A tyrosine on a β-strand, which offers both an aromatic ring and a hydroxyl group, is the most distinctive residue of this site on a GFA family protein from Pseudomonadota. The binder is a nanobody. The structures are models, and computation, not measurement, decides whether a substitution strengthens binding, weakens it or leaves it alone.

Target: MVMSEQESRIWYGSCHCGQVKFTVITVLDKVVQCNCSICSKKGVLHHRVKPEQFQLLQGQEALQLYQFDTKEAKHWFCRHCGIHPFSNPRAAPDMISINVCCLDDFELDMVKPEVIPFDGRNWEAAVAKLNQQLNF

Starting nanobody: QVQLQESGGGLVQPGGSLRLSCAASGDISRFNILGWYRQSPGKQRELVATITNKGGIYHVYSVKGRFTISRENAKNAWYLQMNSLKPEDTGVYYCHAIDPEARESWGQGTQVTVSS

Predicted starting complex, target first:
């Protein structure tokens, strides 16, 4: 019997209009569902990766930054189509949080990642647990 | 259109080493990501390692510490140094490249066999 092994693969991602294109090398095993004000409005499922797992292929000029409040998190969106393909999260500013719905081959029912709820409305109390659950 | 050709495969005993080379017919600086994949018998092609145009290097867990990807832009080539080879490393190895439009280029493959 072959033991189940989780190896990284390259995932291709894009915004809706195609001007932003990127890759993520990862095992897409976990996603985070945050209830904070901006994530609730995005409807986003996050997958956190290190910088070496991420490569922007094109579209730097189409990306626009949005920040609010403490301006620690960086929310990137395509200024042409409005899609937010990734961010730099407040909890790990040197990391990249991927909107998994922007991965071209992602289907939630086929991938079936573990969904980790994060209470971003109580960020200070919740963040240590989240970081432990993501093994960073 | 850039064409890729692997070399350096062969038969080796466990614990041995091989160095794979990928020769490109054109300028590899046009690619954002250069890589190596492998396909073991009966399995899907899987990623082994990547090196980006900014020098970022990634090795999958099963080869980390044993394999090293490198590149030589002046020779339009990149390499996979494979040390401490195991029978599980047996397979066809392919070089791979990704450009800014997410277009992929693939080599034809070179066989690596690790057997007693």
């Amino acid at each position: 019997m072959v033991m189940s092994e989780q190896e990284s693969r390259i995932w291709y991602g894009s915004c809706h209009c195609g001007q932003v294109k990127f890759t993520v090398i990862t095992v897409l095993d976990k996603v985070v569902q945050c209830n904070c004000s901006i994530c609730s409005k995005k409807g986003v499922l996050h997958h956190r990766v290190k910088p070496e797992q991420f490569q922007l292929l094109q579209g730097q000029e189409a990306l626009q930054l949005y920040q609010f409040d403490t301006k620690e998190a960086k929310h990137w969106f395509c200024r042409h189509c409005g899609i937010h393909p990734f961010s730099n999260p407040r909890a790990a500013p040197d990391m990249i949080s991927i909107n998994v719905c922007c991965l071209d081959d992602f289907e939630l029912d086929m991938v079936k990642p573990e969904v980790i709820p994060f209470d971003g409305r109580n960020w200070e109390a919740a963040v240590a647990k989240l970081n432990q659950q993501l093994n960073f | 259109q850039v064409q890729l050709q692997e070399s350096g495969g062969g038969l080796v005993q466990p614990g041995g080493s091989l160095r794979l080379s990928c020769a490109a017919s054109g300028d590899i600086s046009r690619f954002n990501i250069l890589g190596w994949y492998r396909q073991s018998p009966g399995k899907q092609r899987e990623l082994v390692a990547t090196i980006t145009n900014k020098g970022g290097i990634y090795h999958v867990y099963s080869v980390k510490g044993r394999f090293t990807i490198s590149r030589e832009n002046a020779k339009n080539a990149w390499y996979l140094q494979m040390n401490s080879l195991k029978p599980e490393d047996t397979g066809v190895y392919y070089c791979h490249a990704i450009d800014p439009e997410a277009r992929e280029s693939w080599g034809q493959g070179t066989q690596v066999t690790v057997s007693s």

Numbering is sequential along each chain and follows no antibody scheme. The tyrosine is target Y12, met at the start by I98, A102 and E104 of the binder's CDR3. CDR1 lies against target T23, Q55 and L57, CDR2 against S8, I25 and Q55, and the framework against E7, R9 and I10.

## Variant 1: positions 98 and 101

I to L at position 98, with E to G at position 101, is predicted to impair binding severely. In CDR3, I98 rests against target I10, Y12 and L57, while E101 only grazes K21 and Q58. The variant cannot be placed reliably. Leucine's different branching may fit badly, or glycine may loosen the loop.

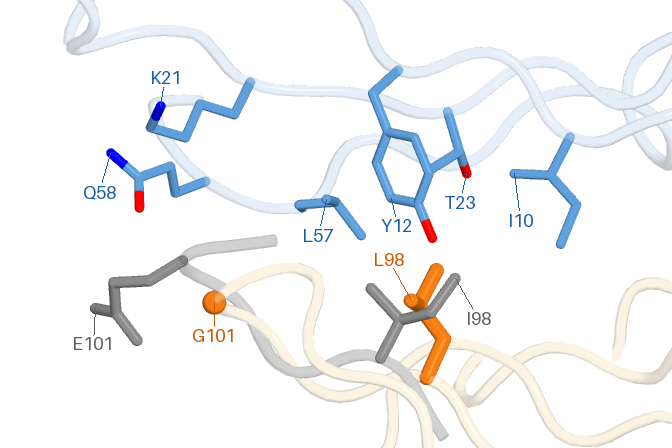
I to L at position 98 and E to G at position 101 near target I10, Y12, K21, L57 and Q58, with old side chains gray, new ones orange and target residues blue. Dashes in these pictures mark polar contacts in a single prediction; the description keeps to bonds found in a majority of the models.

## Variant 2: position 52

With T to Y at position 52, predicted binding is much weaker. The small CDR2 threonine sits against target Q55, and the variant has no dependable pose. An aromatic ring is probably too bulky here.

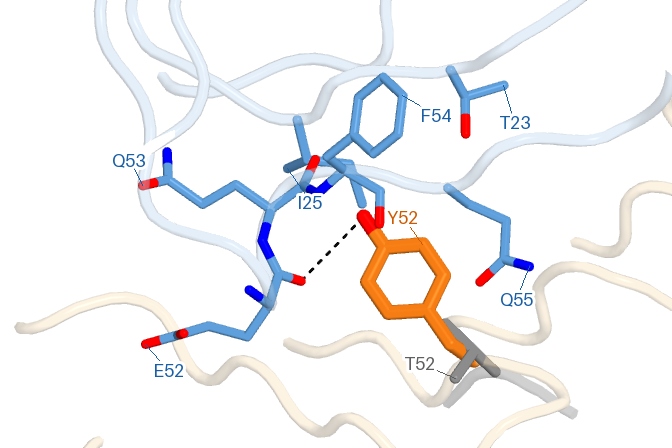
T to Y at position 52, beside target E52, Q53, F54 and Q55.

## Variant 3: position 100

P to Y at position 100 makes a far poorer predicted binder. The CDR3 proline only brushes target K21, L57 and Q58, yet its replacement leaves no convincing complex. Light contact need not mean there is room for a large ring.

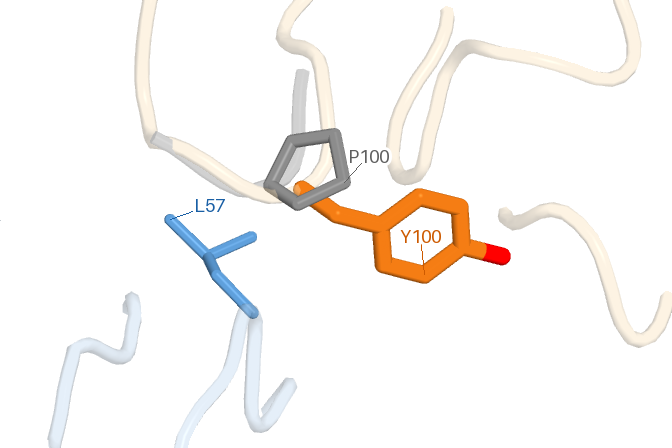
P to Y at position 100, overlaid on the earlier pose near target L57.

## Variant 4: positions 52 and 100

T to N at position 52 and P to A at position 100 are together expected to enhance affinity. N52 stays against target Q55 and adds a hydrogen bond to it, as suits a pair of amides. A100 remains as peripheral as the proline was. The new bond is a plausible cause, although neither substitution is tested alone. Both enter the running best.

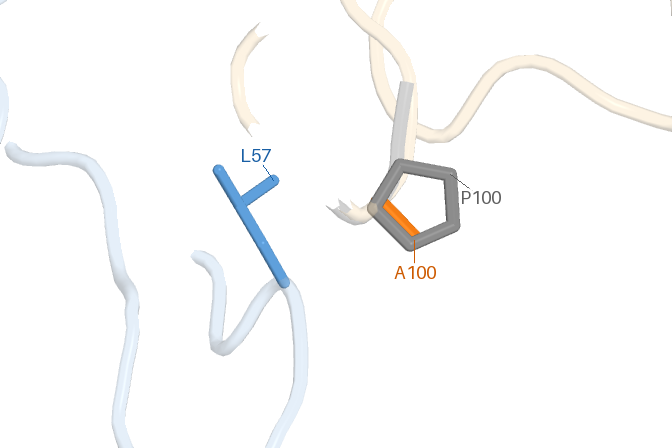
P to A at position 100, near target L57.

## Variant 5: positions 33, 53 and 101

Combining I to W at position 33, N to H at position 53 and E to D at position 101 sharply weakens predicted binding. In the running best, I33 contacts target T23 and Q55, N53 hydrogen-bonds to Q55, and E101 skims K21 and Q58. No trustworthy pose emerges. Crowding by tryptophan is one possibility, but the effects cannot be separated.

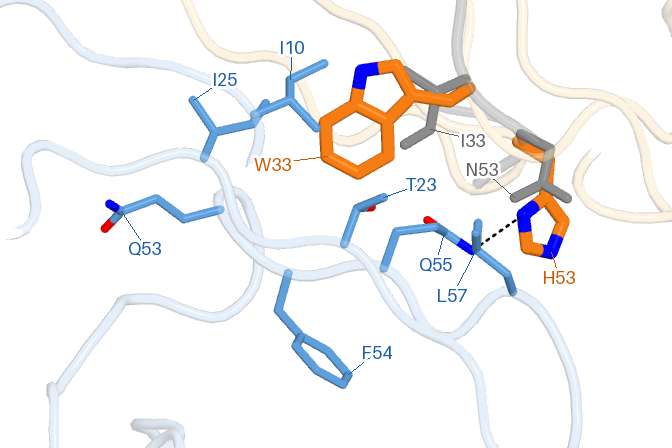
I to W at position 33 and N to H at position 53, with target T23, I25, Q55 and L57.

## Variant 6: position 57

I to A at position 57 leaves predicted binding about the same. Either side chain at this CDR2 position scarcely reaches target E52, so isoleucine's bulk seems dispensable. Binder N53 loses its hydrogen bond to target Q55 at no evident cost. The running best keeps I57.

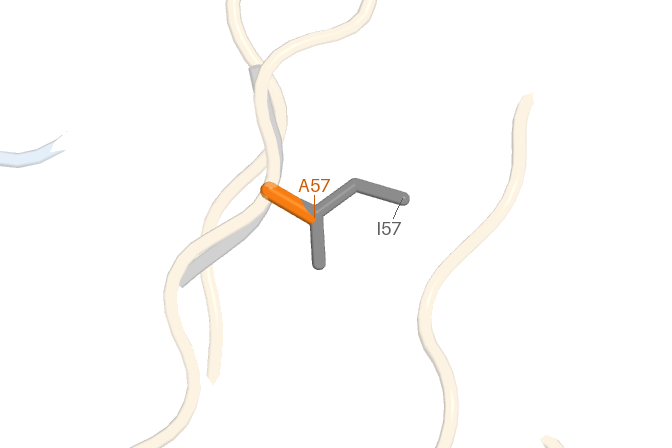
I to A at position 57, with no target residue close enough to draw.

## Variant 7: position 99

D to I at position 99 is expected to reduce affinity greatly. D99 in CDR3 has only glancing contact with target L57, and I99 has no lasting partner. Elsewhere, binder L47 loses contact with target R9 and I10, and binder K64 approaches the like-charged target K50. The aspartate may therefore support a loop shape that positions the whole nanobody.

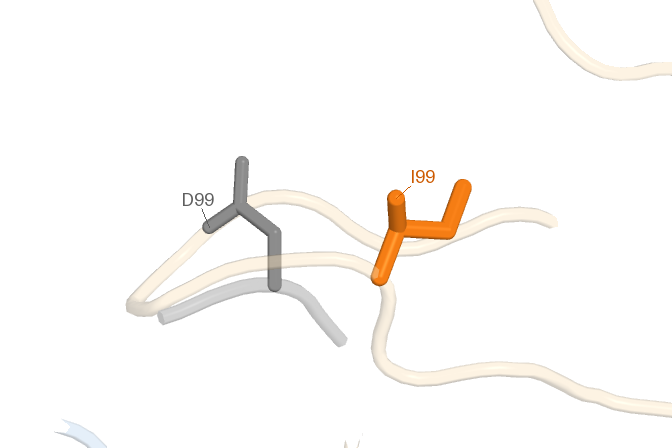
D to I at position 99, with no target residue within drawing range.

## Variant 8: position 52

N to K at position 52 gives a poorer predicted binder. Lysine hydrogen-bonds to the backbone of target P51 and F54 and lies against E52 and Q55, but binder positions 52 and 53 both lose their hydrogen bonds to Q55. The new contacts of this long, flexible side chain apparently do not make up for the short amide's fit.

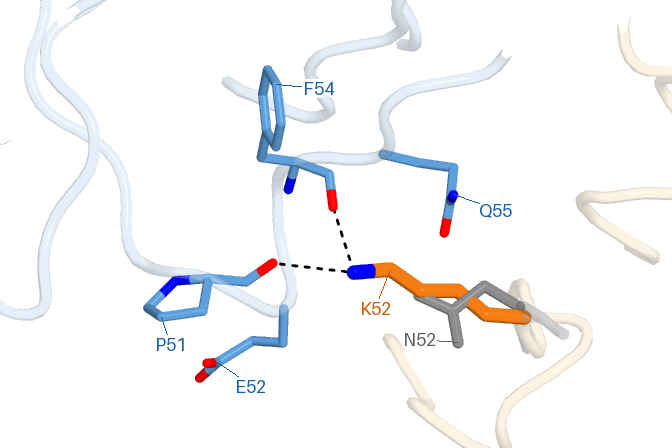
N to K at position 52, among target P51, E52, F54 and Q55.

## Variant 9: positions 33, 100 and 104

Predicted binding is far weaker with I to L at position 33, A to Y at position 100 and E to M at position 104. Beforehand, I33 meets target T23 and Q55, A100 is marginal, and E104 hydrogen-bonds to Y12. The new pose is uncertain. Methionine is a poor substitute for a carboxylate, and variant 3 already casts suspicion on tyrosine at position 100.

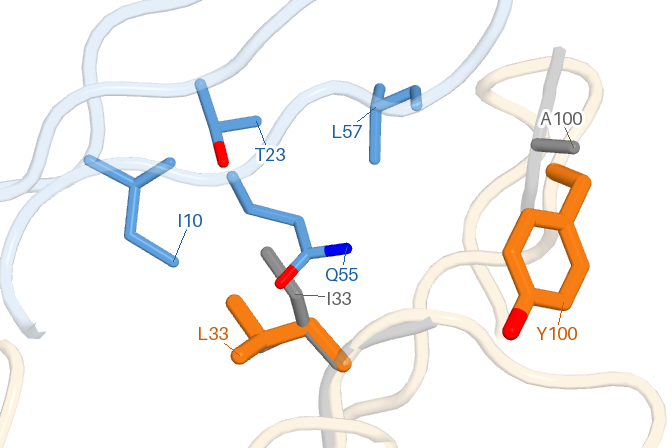
I to L at position 33 and A to Y at position 100, overlaid on the earlier pose with target I10, T23, Q55 and L57.

## Variant 10: position 32

N to K at position 32 is predicted to improve binding. Both residues lean on target L57 from CDR1, and binder N53 loses its hydrogen bond to target Q55. Lysine's longer hydrocarbon stem may suit leucine, but the contacts do not clearly explain the gain. K32 joins the running best.

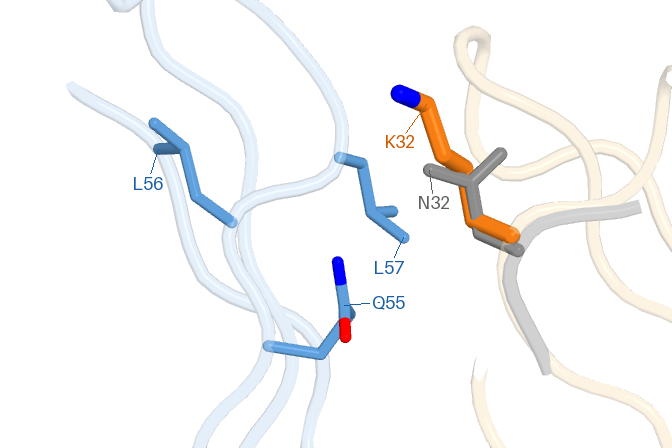
N to K at position 32, beside target Q55, L56 and L57.

## Variant 11: positions 32, 52 and 99

K to P at position 32, N to I at position 52 and D to E at position 99 produce a much poorer predicted binder. K32 and, faintly, D99 contact target L57 in the running best, while N52 bonds to Q55. The variant finds no reliable placement. Isoleucine's side chain cannot hydrogen-bond, and proline may distort CDR1, but the blame cannot be apportioned.

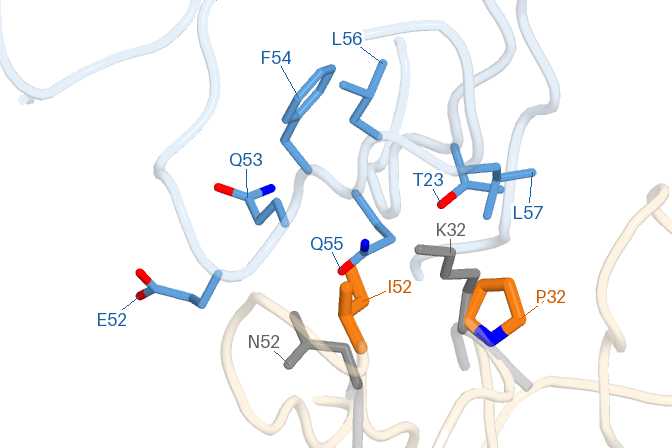
N to I at position 52 and K to P at position 32, overlaid on the earlier pose near target E52, Q55 and L57.

## Variant 12: positions 52, 100 and 101

Together, N to I at position 52, A to P at position 100 and E to R at position 101 are expected to reduce affinity steeply. In the running best, N52 hydrogen-bonds to target Q55 and the A100 backbone to Q58, while E101 grazes K21 and Q58. With no credible pose, disrupted bonds and repulsion between arginine and target K21 remain conjectures.

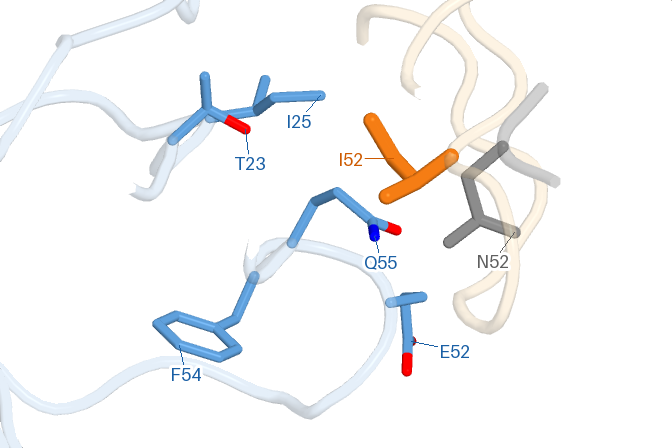
N to I at position 52, overlaid on the earlier pose near target T23, I25, E52 and Q55.

## Variant 13: positions 33, 56 and 57

With I to V at position 33, G to T at position 56 and I to P at position 57, predicted binding is stronger. V33 keeps contact with target Q55 but gives up T23. T56 rests against target E52, where glycine had no stable contact, and P57 stays marginal. The added contact or a stiffer CDR2 may help, though no substitution is isolated. All three pass into the running best.

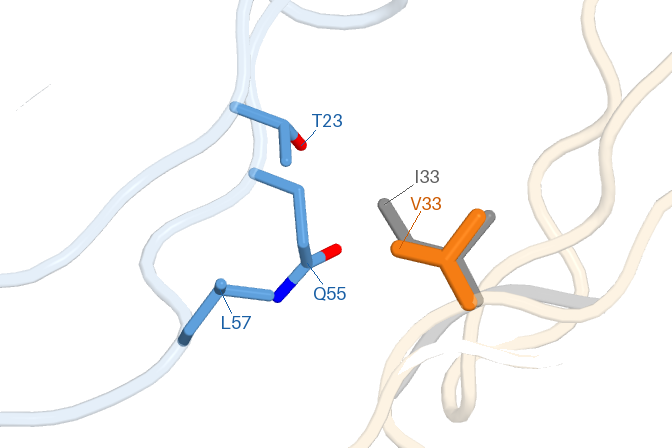
I to V at position 33, with target T23, Q55 and L57.

## Variant 14: position 104

E to I at position 104 is predicted to impair binding. Isoleucine still lies against target Y12 but cannot hydrogen-bond to it. Binder Y37 gains contact with target I10, and the A100 backbone bonds to target Q58, yet these do not compensate. This suggests that the bond to Y12 matters.

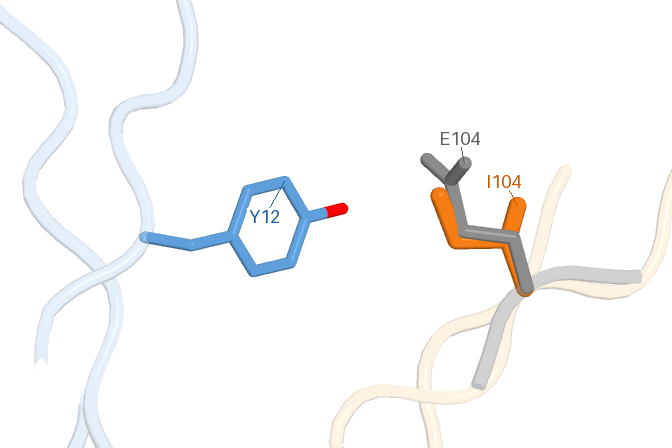
E to I at position 104, beside target Y12.

## Variant 15: position 104

E to D at position 104 is expected to leave affinity roughly unchanged. The shorter aspartate keeps the hydrogen bond to target Y12 while losing the packing against it. Alongside variant 14, this points to the polar bond as the more valuable contact. The running best retains E104.

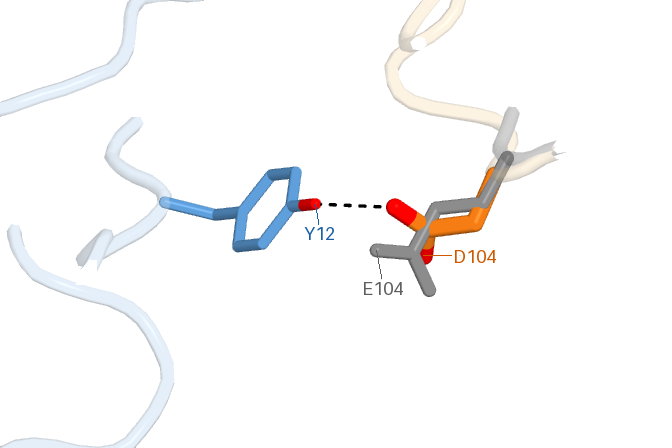
E to D at position 104, beside target Y12.

## Variant 16: positions 98 and 102

I to E at position 98 plus A to I at position 102 yields a far poorer predicted binder. I98 normally sits among target I10, Y12 and L57, with A102 against Y12. The variant has no well-defined pose. A charge in that hydrophobic patch is probably costly, and I102 may add crowding.

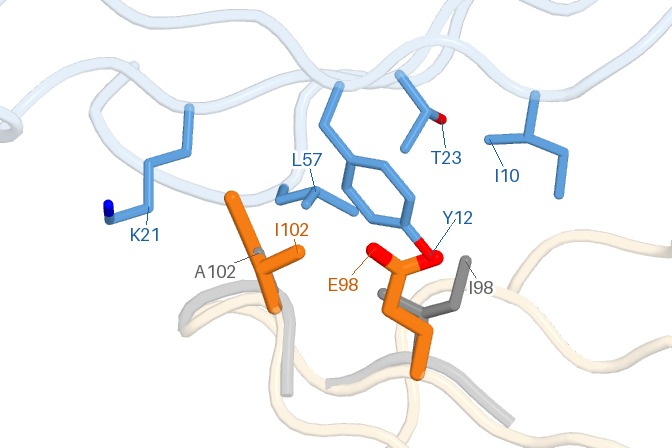
I to E at position 98 and A to I at position 102, overlaid on the earlier pose with target I10, Y12 and L57.

## Variant 17: positions 32 and 102

K to V at position 32 and A to W at position 102 are predicted to impair binding heavily. They alter the partners of target L57 and Y12 respectively, and the complex can no longer be modelled with confidence. Tryptophan may overfill alanine's space, although valine could also contribute.

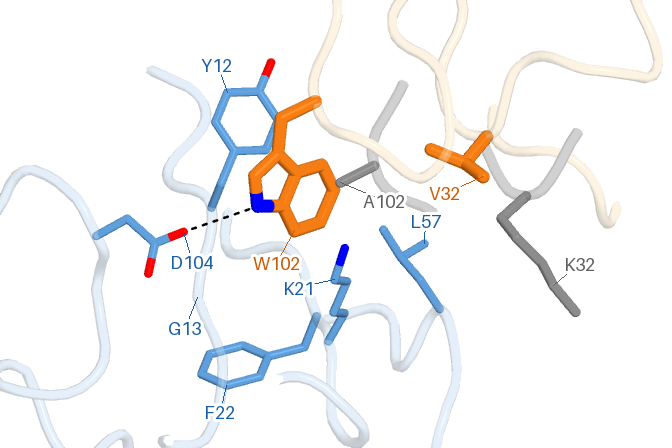
A to W at position 102 and K to V at position 32, with target Y12, G13, K21, F22 and L57.

## Variant 18: positions 52, 57 and 98

After N to D at position 52, P to R at position 57 and I to F at position 98, predicted binding is much weaker. Previously, N52 bonds to target Q55, P57 brushes E52, and I98 contacts I10, Y12 and L57. No secure pose results. Phenylalanine may be too large, or aspartate may be repelled by target E52.

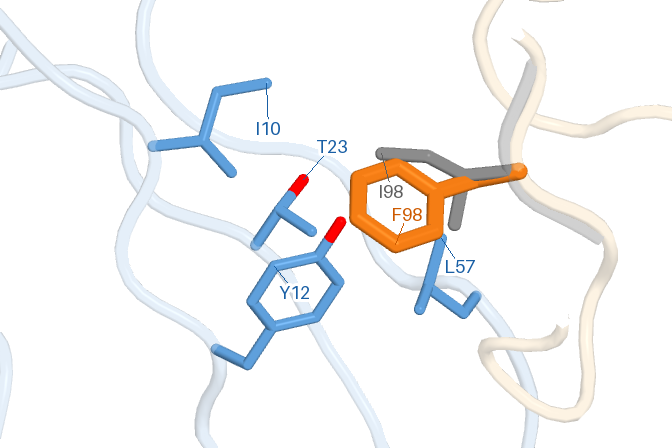
I to F at position 98, overlaid on the earlier pose with target I10, Y12, T23 and L57.

## What the target wants

The best design is variant 13, a far better predicted binder than the start, with a confidently modelled interface. It carries K32, V33, N52, T56, P57 and A100.

Final nanobody: QVQLQESGGGLVQPGGSLRLSCAASGDISRFKVLGWYRQSPGKQRELVATINNKGTPYHVYSVKGRFTISRENAKNAWYLQMNSLKPEDTGVYYCHAIDAEARESWGQGTQVTVSS

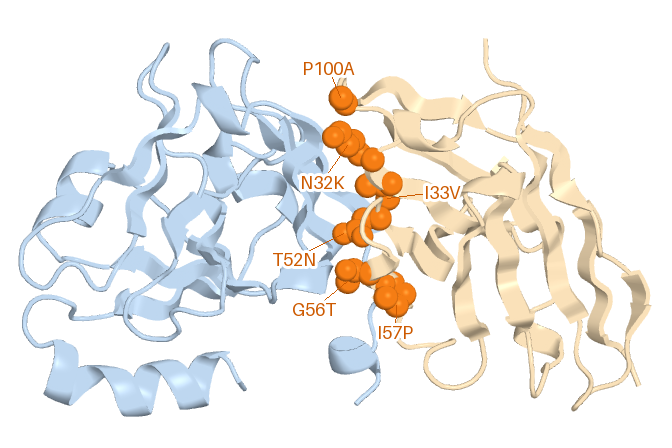
The whole final complex, with the target pale blue, the binder pale orange and side chains that differ from the start as orange spheres.

Around target Y12, the predictions favor a CDR3 with isoleucine at position 98, which also reaches target I10 and L57, a small residue at 102, and a hydrogen-bonding carboxylate at 104. The evidence for 98 and 102 comes only from combined substitutions. Along target L57, Q55 and E52, they favor lysine at binder position 32 and, again from combinations, a compact aliphatic residue at 33, asparagine at 52 and threonine at 56.

Binder L47, T50, Y58 and V60 through S62 complete the modelled interface against target E7 through I10, I25 and Q53. They are never varied, so their preferences are unknown.

The predictions argue against tyrosine at binder position 52 or 100, lysine at 52, and isoleucine at 99 or 104. Less certainly, they disfavor large aromatics at 33, 98 or 102 and a charge at 98. Sparse contact is no guarantee of freedom: position 57 tolerates change, while the similarly peripheral positions 99 and 100 can each undo predicted binding.